# An antibody Fv against a Cytophagales ADP-ribose pyrophosphatase

The binder covered a surface of this Cytophagales ADP-ribose pyrophosphatase built from several strands and their adjoining loops. Hydrophobic side chains and exposed backbone lay there among asparagines, glutamines and acidic residues. All structures and rankings here came from computation, and no affinity was measured.

Target sequence: MEKQVEVTVSAIIFNSKHEVLLCQSSKWNNQWVIPGGHVEYSEKLEDALKREVLEETGLNVRDISIASLQESIDSDSFHQPRHMLFIDYFCNTDEVDVQLNDEADRFEWVD

Starting Fv: VH: EVQLVQSGAEVKKPGESLRISCKGSGYIFKLNYTTWVRQMPGKGLEWMGRILPILSETNYSPSFQGHVTISADKSISTAYLQWSSLKASDTAMYYCARKFVGKIPYLDYWGQGTLVTVSS VL: DIQMTQSPSSLSASVGDRVTITCRASQSIDDDLNWYQQKPGKAPKLLIYAASLLQSGVPSRFSGSGSGTDFTLTISSLQPEDFATYYCQQSYKNVPWTFGQGTKVEIK

Modelled complex:
Amino acid sequence: MEKQVEVTVSAIIFNSKHEVLLCQSSKWNNQWVIPGGHVEYSEKLEDALKREVLEETGLNVRDISIASLQESIDSDSFHQPRHMLFIDYFCNTDEVDVQLNDEADRFEWVD
Amino acid sequence: EVQLVQSGAEVKKPGESLRISCKGSGYIFKLNYTTWVRQMPGKGLEWMGRILPILSETNYSPSFQGHVTISADKSISTAYLQWSSLKASDTAMYYCARKFVGKIPYLDYWGQGTLVTVSS
Amino acid sequence: DIQMTQSPSSLSASVGDRVTITCRASQSIDDDLNWYQQKPGKAPKLLIYAASLLQSGVPSRFSGSGSGTDFTLTISSLQPEDFATYYCQQSYKNVPWTFGQGTKVEIK
């Protein structure tokens, strides 16, 4: 297996009322979390974000901008088996109907 | 820069009330869980409870349910831990720590701790 | 609640030694395990999350492994600044997200 950098993207989604979408799932330790997932090979970061949000929530998003980036790698390591990038984005949706997939059990729009 | 700054040390007597604080800065406070952790003198770390301020959702360890109250004031980015009636066994160091609403559950930034001493 | 058991409770080792600390969960927790370092008089510091991912700024001599119930923190070459107590913590599904009892590492 080839070594790869794993990249995840997550979305802070605002609706027209400036509320943020949070989802709750047993898959994510029964926490309230933002939607997101892994970037696939040969996939642009923003395309991954749109795909994951659509799959998990049924929402289409726009106005995508970076909120934060966190990198996890071994400092001074000659070995690179675990290399992660975590990218959080701000984005907007004009849609109101949330259709959760199996990633989450509940959702809330919060101010 | 992410910081959690806790209120100063407290010396109290059994039966007194107390509220200690944890002020977050450098991040979106209300989109982060704030977790309280107890460390009794010479002992390990104990997960007490957490709050997610944007939803006002609070969760407690069964060991602390009913004994402490966790709350937050989003307008000043501050979480609180409070007792209505302290016991001598509440003597401990209390830490706050944050967890962003991302999917991986870890406590990445911690406050400096608040020492609470309860003695007659 | 999920019980986390660390072994050993304490150890003494020399600078340069390889140190291994284990953590066992009372049930499967997948890879939802974090490791923290706490030096005397200081707040805990996150070392490793998701069983094996190194937090930014943590020296490469620290590594984590395991999944399910059995987990290991390894320090490949102990340094004087590694004198501390190490805690595992599970973060699997329902709260409370319990800690192990700690492993005190003393430099001989």

Numbering runs sequentially along each chain, without a standard antibody scheme. Binder residues carry VH or VL, and residues without a chain label belong to the target. Each variant was built on and compared with the baseline, the best design up to that point.

## VH L55F, VH Y106D and VL W97H

VH L55 lay against target L22, W32, E108 and V110, VH Y106 hydrogen-bonded to Q70, and VL W97 rested on Q31. Changed to phenylalanine, aspartate and histidine, they gave a variant that ranked far lower.

The phenylalanine kept the leucine's partners, but neither VH D106 nor VL H97 held a steady contact, and VH K99 lost its bond to Q31. Shrinking both aromatic residues may have left the interface poorly filled.

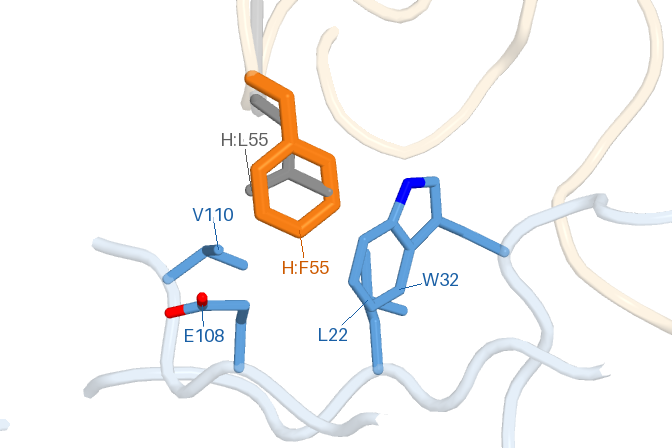
VH L55F beside target L22, W32, E108 and V110, with the old side chain gray, the new one orange and target residues blue. The close-ups each come from a single predicted structure, whose polar contacts are dashed; the text counts only contacts that most of the models share.

## VH Y33K, VH L55F and VL L53Q

VH L55F was now combined with changes at VH Y33, which packed on Q31 and hydrogen-bonded to the W32 backbone, and VL L53, which lay against R82 and M84. This variant also ranked far lower.

No reliable pose emerged, so its contacts could not be read. Replacing two packing residues with flexible polar ones was a plausible cause, although VH L55F, common to both variants, could not be cleared.

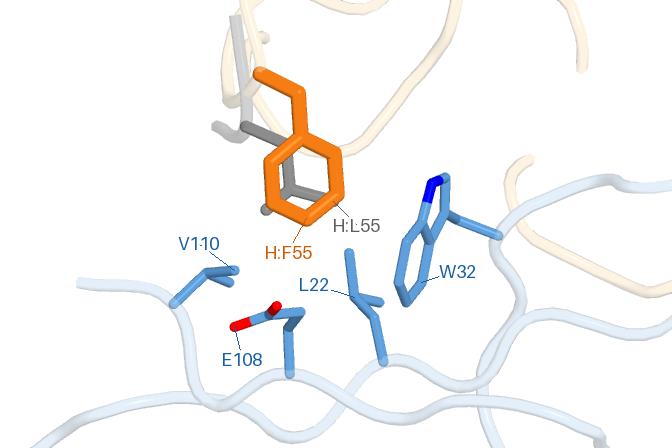
VH L55F with target L22, W32, E108 and V110.

## VH P105N, VH Y106K and VL S91T

VH P105 packed on N29, VH Y106 bonded to Q70, and VL S91 reached N29 through a backbone hydrogen bond. With all three changed, the design ranked higher and became the baseline.

VH N105 hydrogen-bonded to Q31 and VH K106 kept the bond to Q70, while VL T91 had no steady partner. Elsewhere, VH R50 bonded to Q31 and VL D31 formed a salt bridge with R82, though other VL bonds to N29 and N30 disappeared. The polar network may have fitted better overall, but no single change could be credited.

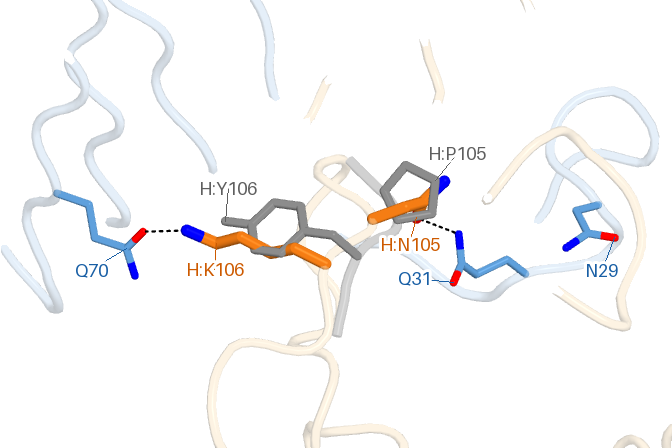
VH P105N and VH Y106K with target N29, Q31 and Q70.

## VH I28L

VH I28, in CDR-H1, packed against F90. Exchanging it for its isomer leucine left the ranking about level, and the baseline stood.

The leucine only grazed I12, and VL N94 picked up contact with W28. The F90 contact seemed to contribute little.

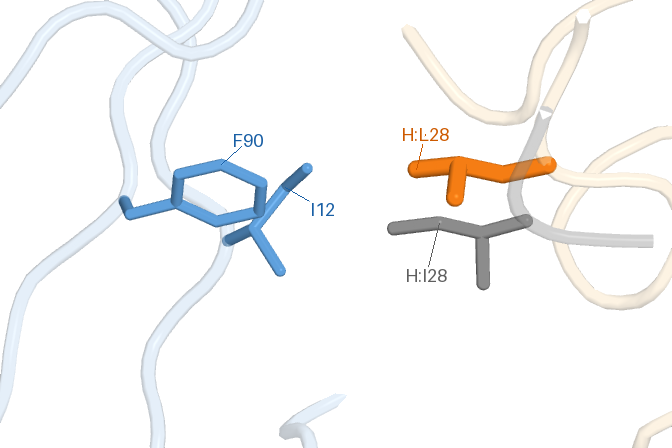
VH I28L near target I12 and F90.

## VH K30T, VH K106I and VL V95I

VH K30 hydrogen-bonded to the D111 backbone, VH K106 to Q70, and the VL V95 backbone to N29. The variant replacing all three ranked about the same and was not kept.

VH T30 and VH I106 had no lasting contacts, and VL I95 scarcely reached N29. These bonds looked dispensable, perhaps because water can replace exposed polar partners. Losing the Q70 bond was therefore unlikely to explain the earlier VH Y106D variant by itself.

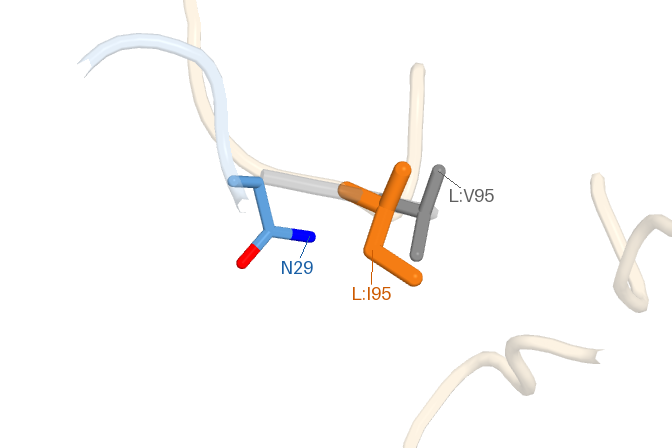
VL V95I beside target N29.

## VH D108Y

VH D108, at the base of CDR-H3, only brushed Q70. Tyrosine in its place ranked lower.

The new ring found no steady partner, and the contacts did not explain the drop. An aspartate here often supports the shape of CDR-H3, so the cost may have arisen within the antibody.

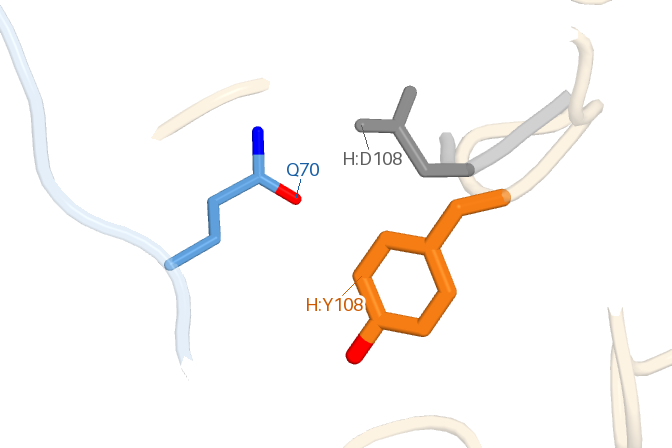
VH D108Y near target Q70.

## VH L31A and VH I104F

VH L31 lightly touched I12 and V20, and VH I104 packed on F86. Shrinking the first to alanine and enlarging the second to phenylalanine sent the design far lower in rank.

The complex could not be modelled with confidence. Lost hydrophobic cover near I12 or crowding against F86 could each have been responsible.

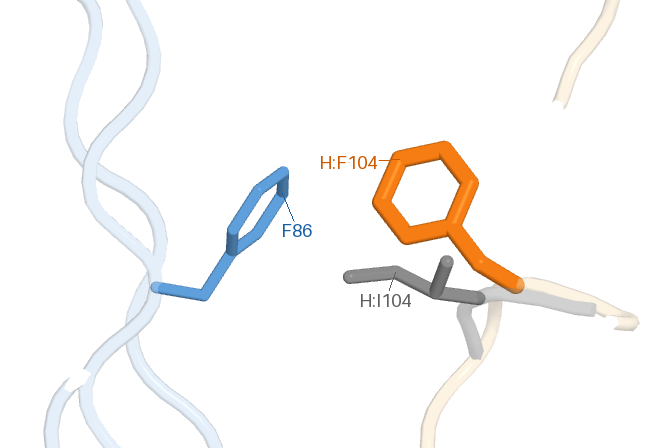
VH I104F beside target F86.

## VH I28L, VH N105P and VL V95I

VH I28 lay on F90, VH N105 bonded to Q31, and the VL V95 backbone bonded to N29. Restoring the proline alongside the two aliphatic changes made no clear difference in rank, so the baseline stayed.

VH L28 reached F90, VH P105 skimmed N29 and Q31, and VL I95 had no steady contact. VH R50 also lost its Q31 bond. The asparagine was apparently not essential to the earlier gain.

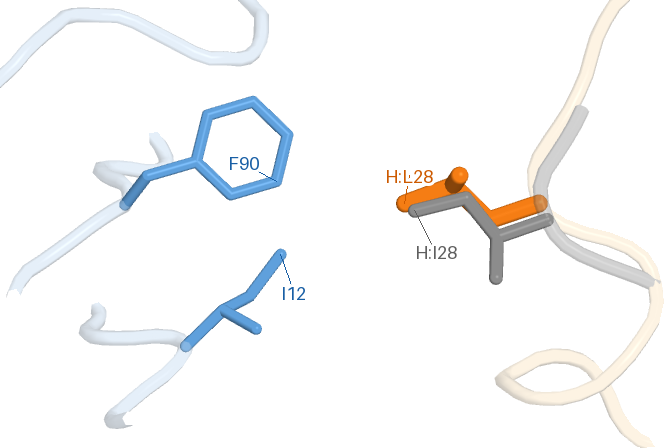
VH I28L with target I12 and F90.

## VH F100A, VH K103Q and VL L54H

VH F100 packed on I34 and D88. VH K103 ran along V33 and P35, hydrogen-bonded to the G36 backbone and formed a salt bridge with E56, while the VL L54 backbone bonded to S72. The combined variant ranked far lower.

VH A100 lost contact, VH Q103 retained only V33, and the backbone bond between VH V101 and I34 vanished. VL H54 kept S72 and added I73 and S75, without rescuing the design. The likely cause was a loosened CDR-H3, stripped of both a packing ring and a charge suited to this acidic site.

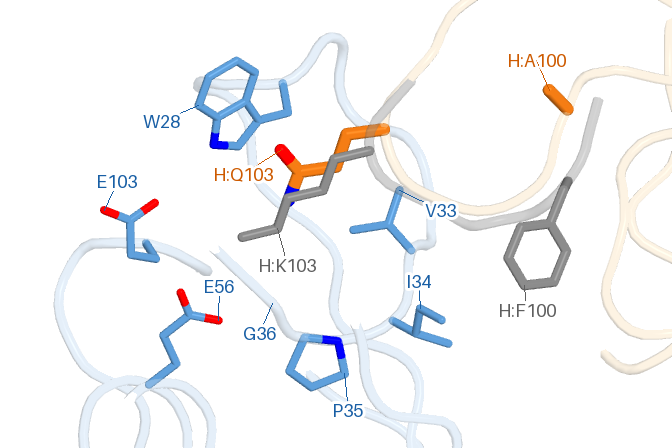
VH K103Q and VH F100A with target W28, V33, I34, P35, G36, E56 and E103.

## VH G102S

VH G102, in the middle of CDR-H3, made slight contact with V33 and I34. Serine alone ranked higher and was carried forward.

It stayed lightly against both and also brushed S10 and D88, while the VL D31 salt bridge to R82 was lost. Such faint contacts hardly explained the gain. Serine may have filled a small gap or restrained the loop.

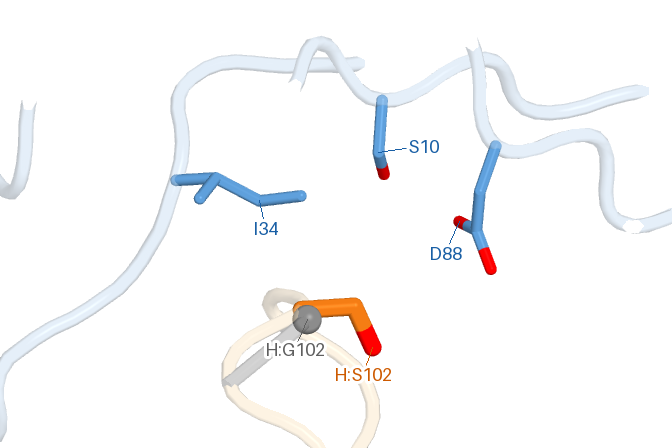
VH G102S among target S10, I34 and D88.

## VH I28T, VL Y49W and VL L53G

VH I28 rested on F90, framework residue VL Y49 on F86, and VL L53 on R82 and M84. Threonine, tryptophan and glycine at these positions ranked lower.

The pose shifted. VL W49 spread across Q70, E71, S72 and F86, the VL G53 backbone bonded to S72, and VH T28 had no steady partner. VH F100 came away from I34 and D88, suggesting that the new VL contacts came at the expense of CDR-H3 packing.

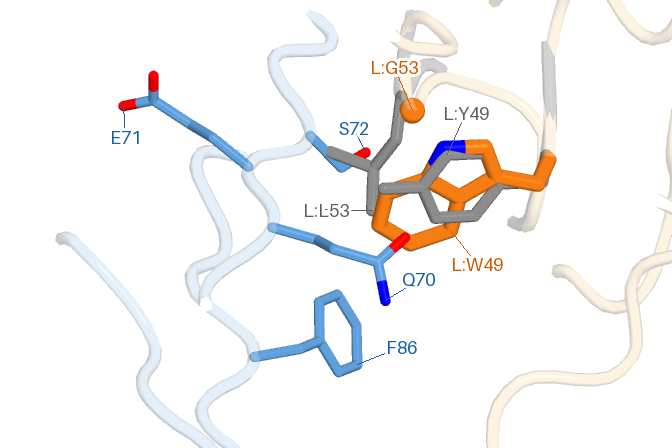
VL Y49W and VL L53G with target Q70, E71, S72 and F86, the old binder superimposed on the new pose.

## VH V101M, VL L53I and VL W97H

VH V101 paired backbone to backbone with I34, VL L53 lay against R82 and M84, and VL W97 packed on Q31. Changing them together produced a far lower ranking.

VH M101 kept the backbone bond and packed on I12 and I34, VL I53 added F86, and VL H97 bonded to N29. However, VH I28, VH L55 and VH F100 lost their packing on F90, L22 and I34, respectively. The longer methionine may have displaced its neighbours, and VL W97H had now appeared in two steep drops.

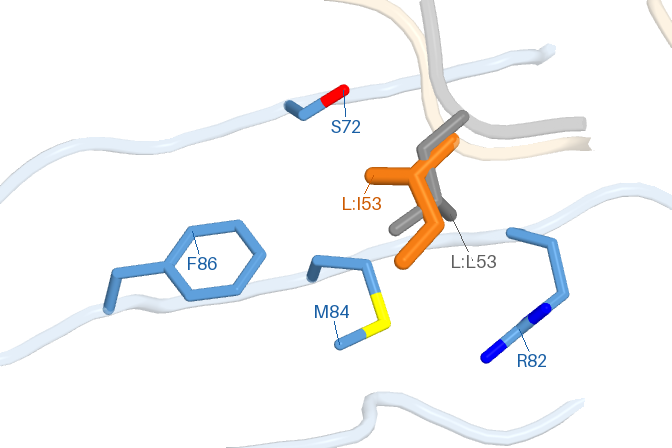
VL L53I with target S72, R82, M84 and F86.

## VH I28L with VH S102 in place

VH I28 still packed on F90 in the baseline carrying VH S102. The leucine variant again ranked about level and was set aside.

This time leucine retained F90, consistent with a position that accepted either isomer.

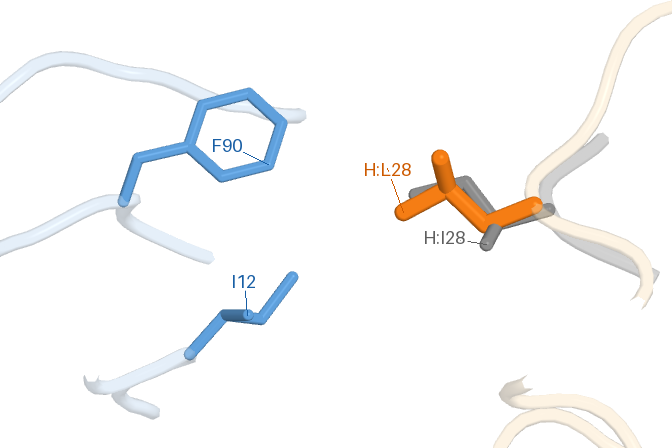
VH I28L alongside target I12 and F90.

## VH L31D and VH L52V

VH L31 packed on I12, and VH L52 on W32. The aspartate and valine pair ranked far lower.

VH D31 barely reached L22 and V110, and VH V52 only grazed W32. VH I28 and VH L55 also lost F90 and L22, respectively. A charge beside hydrophobic residues and a shorter side chain at the tryptophan probably thinned the VH packing, though their effects were not separated.

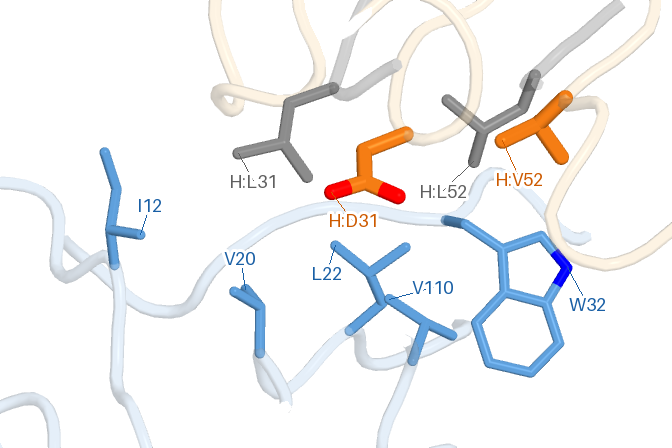
VH L31D and VH L52V with target I12, V20, L22, W32 and V110.

## VL Y49W and VL S52W

VL Y49 lay on F86, while VL S52 just touched D74 and R82. Two tryptophans left the rank essentially unchanged and were not adopted.

VL W49 kept F86 and VL W52 packed on D74 and H79, but VL L53 traded R82 for S72. This edge seemed to accept bulk without rewarding it. The result also suggested that VL Y49W alone had not caused the drop in the shifted pose.

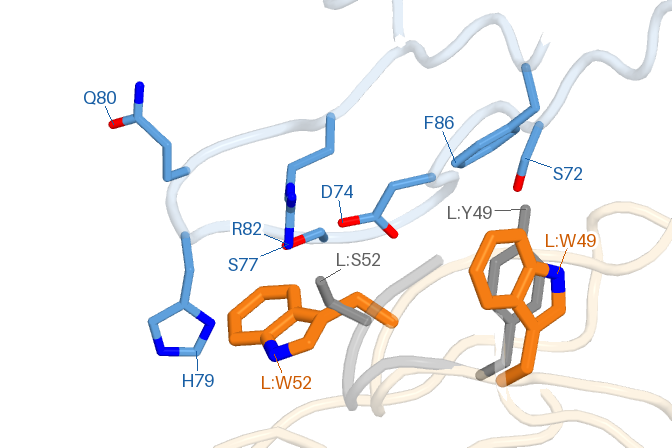
VL S52W and VL Y49W with target S72, D74, S77, H79, Q80, R82 and F86.

## VH E57D and VL V95L

VH E57 both packed on and hydrogen-bonded to W32, whereas VL V95 had no steady contact in this baseline. The variant with aspartate and leucine ranked higher and became the new baseline.

VH D57 kept the packing without the bond, and VL L95 settled on N29. VH R50 bonded to the N29 side chain and backbone, and VH L31 took over L22 from VH L55, while VH I28 left F90. A closer fit around N29 may have helped, but neither change was tested alone.

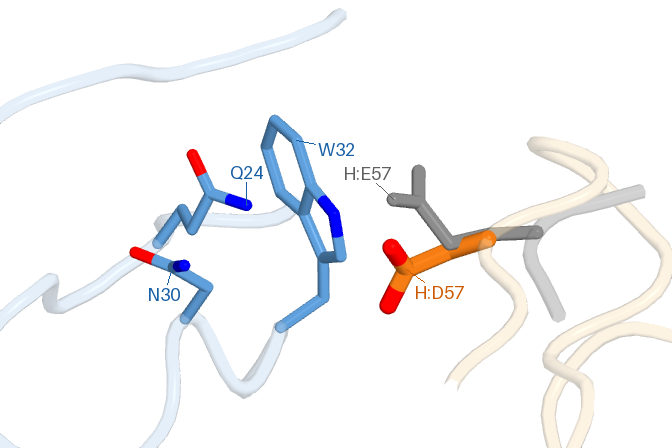
VH E57D with target Q24, N30 and W32.

## VH R50T and VH V101I

VH R50 held its bonds to N29, and VH V101 packed on L22 while pairing with the I34 backbone. With threonine and isoleucine there, the design ranked lower, leaving the baseline in place.

VH I101 kept its contacts and added packing on W32, V33 and I34. VH T50 only brushed Q31, and both VH K99 and VH N105 lost their bonds to that residue. The extra packing apparently did not offset the weakened polar network.

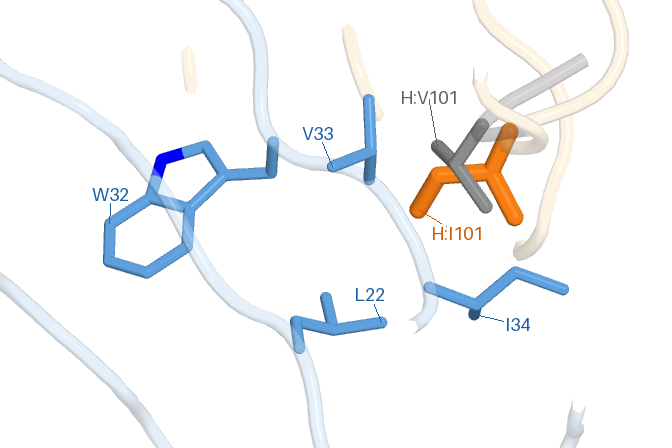
VH V101I with target L22, W32, V33 and I34.

## The resulting design

The best design carried VH E57D, VH G102S, VH P105N, VH Y106K, VL S91T and VL V95L. It ranked far higher than the start, with a confidently predicted interface.

Final Fv: VH: EVQLVQSGAEVKKPGESLRISCKGSGYIFKLNYTTWVRQMPGKGLEWMGRILPILSDTNYSPSFQGHVTISADKSISTAYLQWSSLKASDTAMYYCARKFVSKINKLDYWGQGTLVTVSS VL: DIQMTQSPSSLSASVGDRVTITCRASQSIDDDLNWYQQKPGKAPKLLIYAASLLQSGVPSRFSGSGSGTDFTLTISSLQPEDFATYYCQQTYKNLPWTFGQGTKVEIK

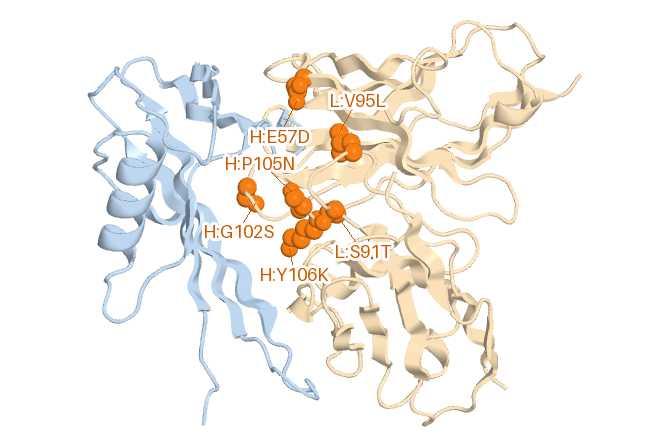
The whole final complex, with the target pale blue, the binder pale orange and side chains that differ from the start as orange spheres.

## What the predictions favored on this target

The predictions favored an intact CDR-H3 along V33 to G36: an aromatic VH F100 on I34, a compact VH V101 pairing with its backbone, and a positive VH K103 reaching E56 and E103. Serine over glycine at VH 102 was the only gain isolated to one change.

They also favored hydrophobic cover, with VH L31, VH L52, VH I54 and VH L55 over L22, W32 and V110, and VH I104, VL Y49 and VL L53 around F86. At N29 and Q31, the best model combined hydrogen bonds from VH R50 and VH K99 with packing from VH Y33 and VL L95.

The changes to avoid, mostly judged in combination, were shrinking or charging the packing residues, neutralizing VH K103, shortening VH R50, enlarging VH L55, VH V101 or VH I104, and replacing VL W97 with histidine. VH D108Y ranked lower even alone. Leucine at VH 28, extra bulk at VL 52 and the bonds to Q70 and D111 appeared to matter little.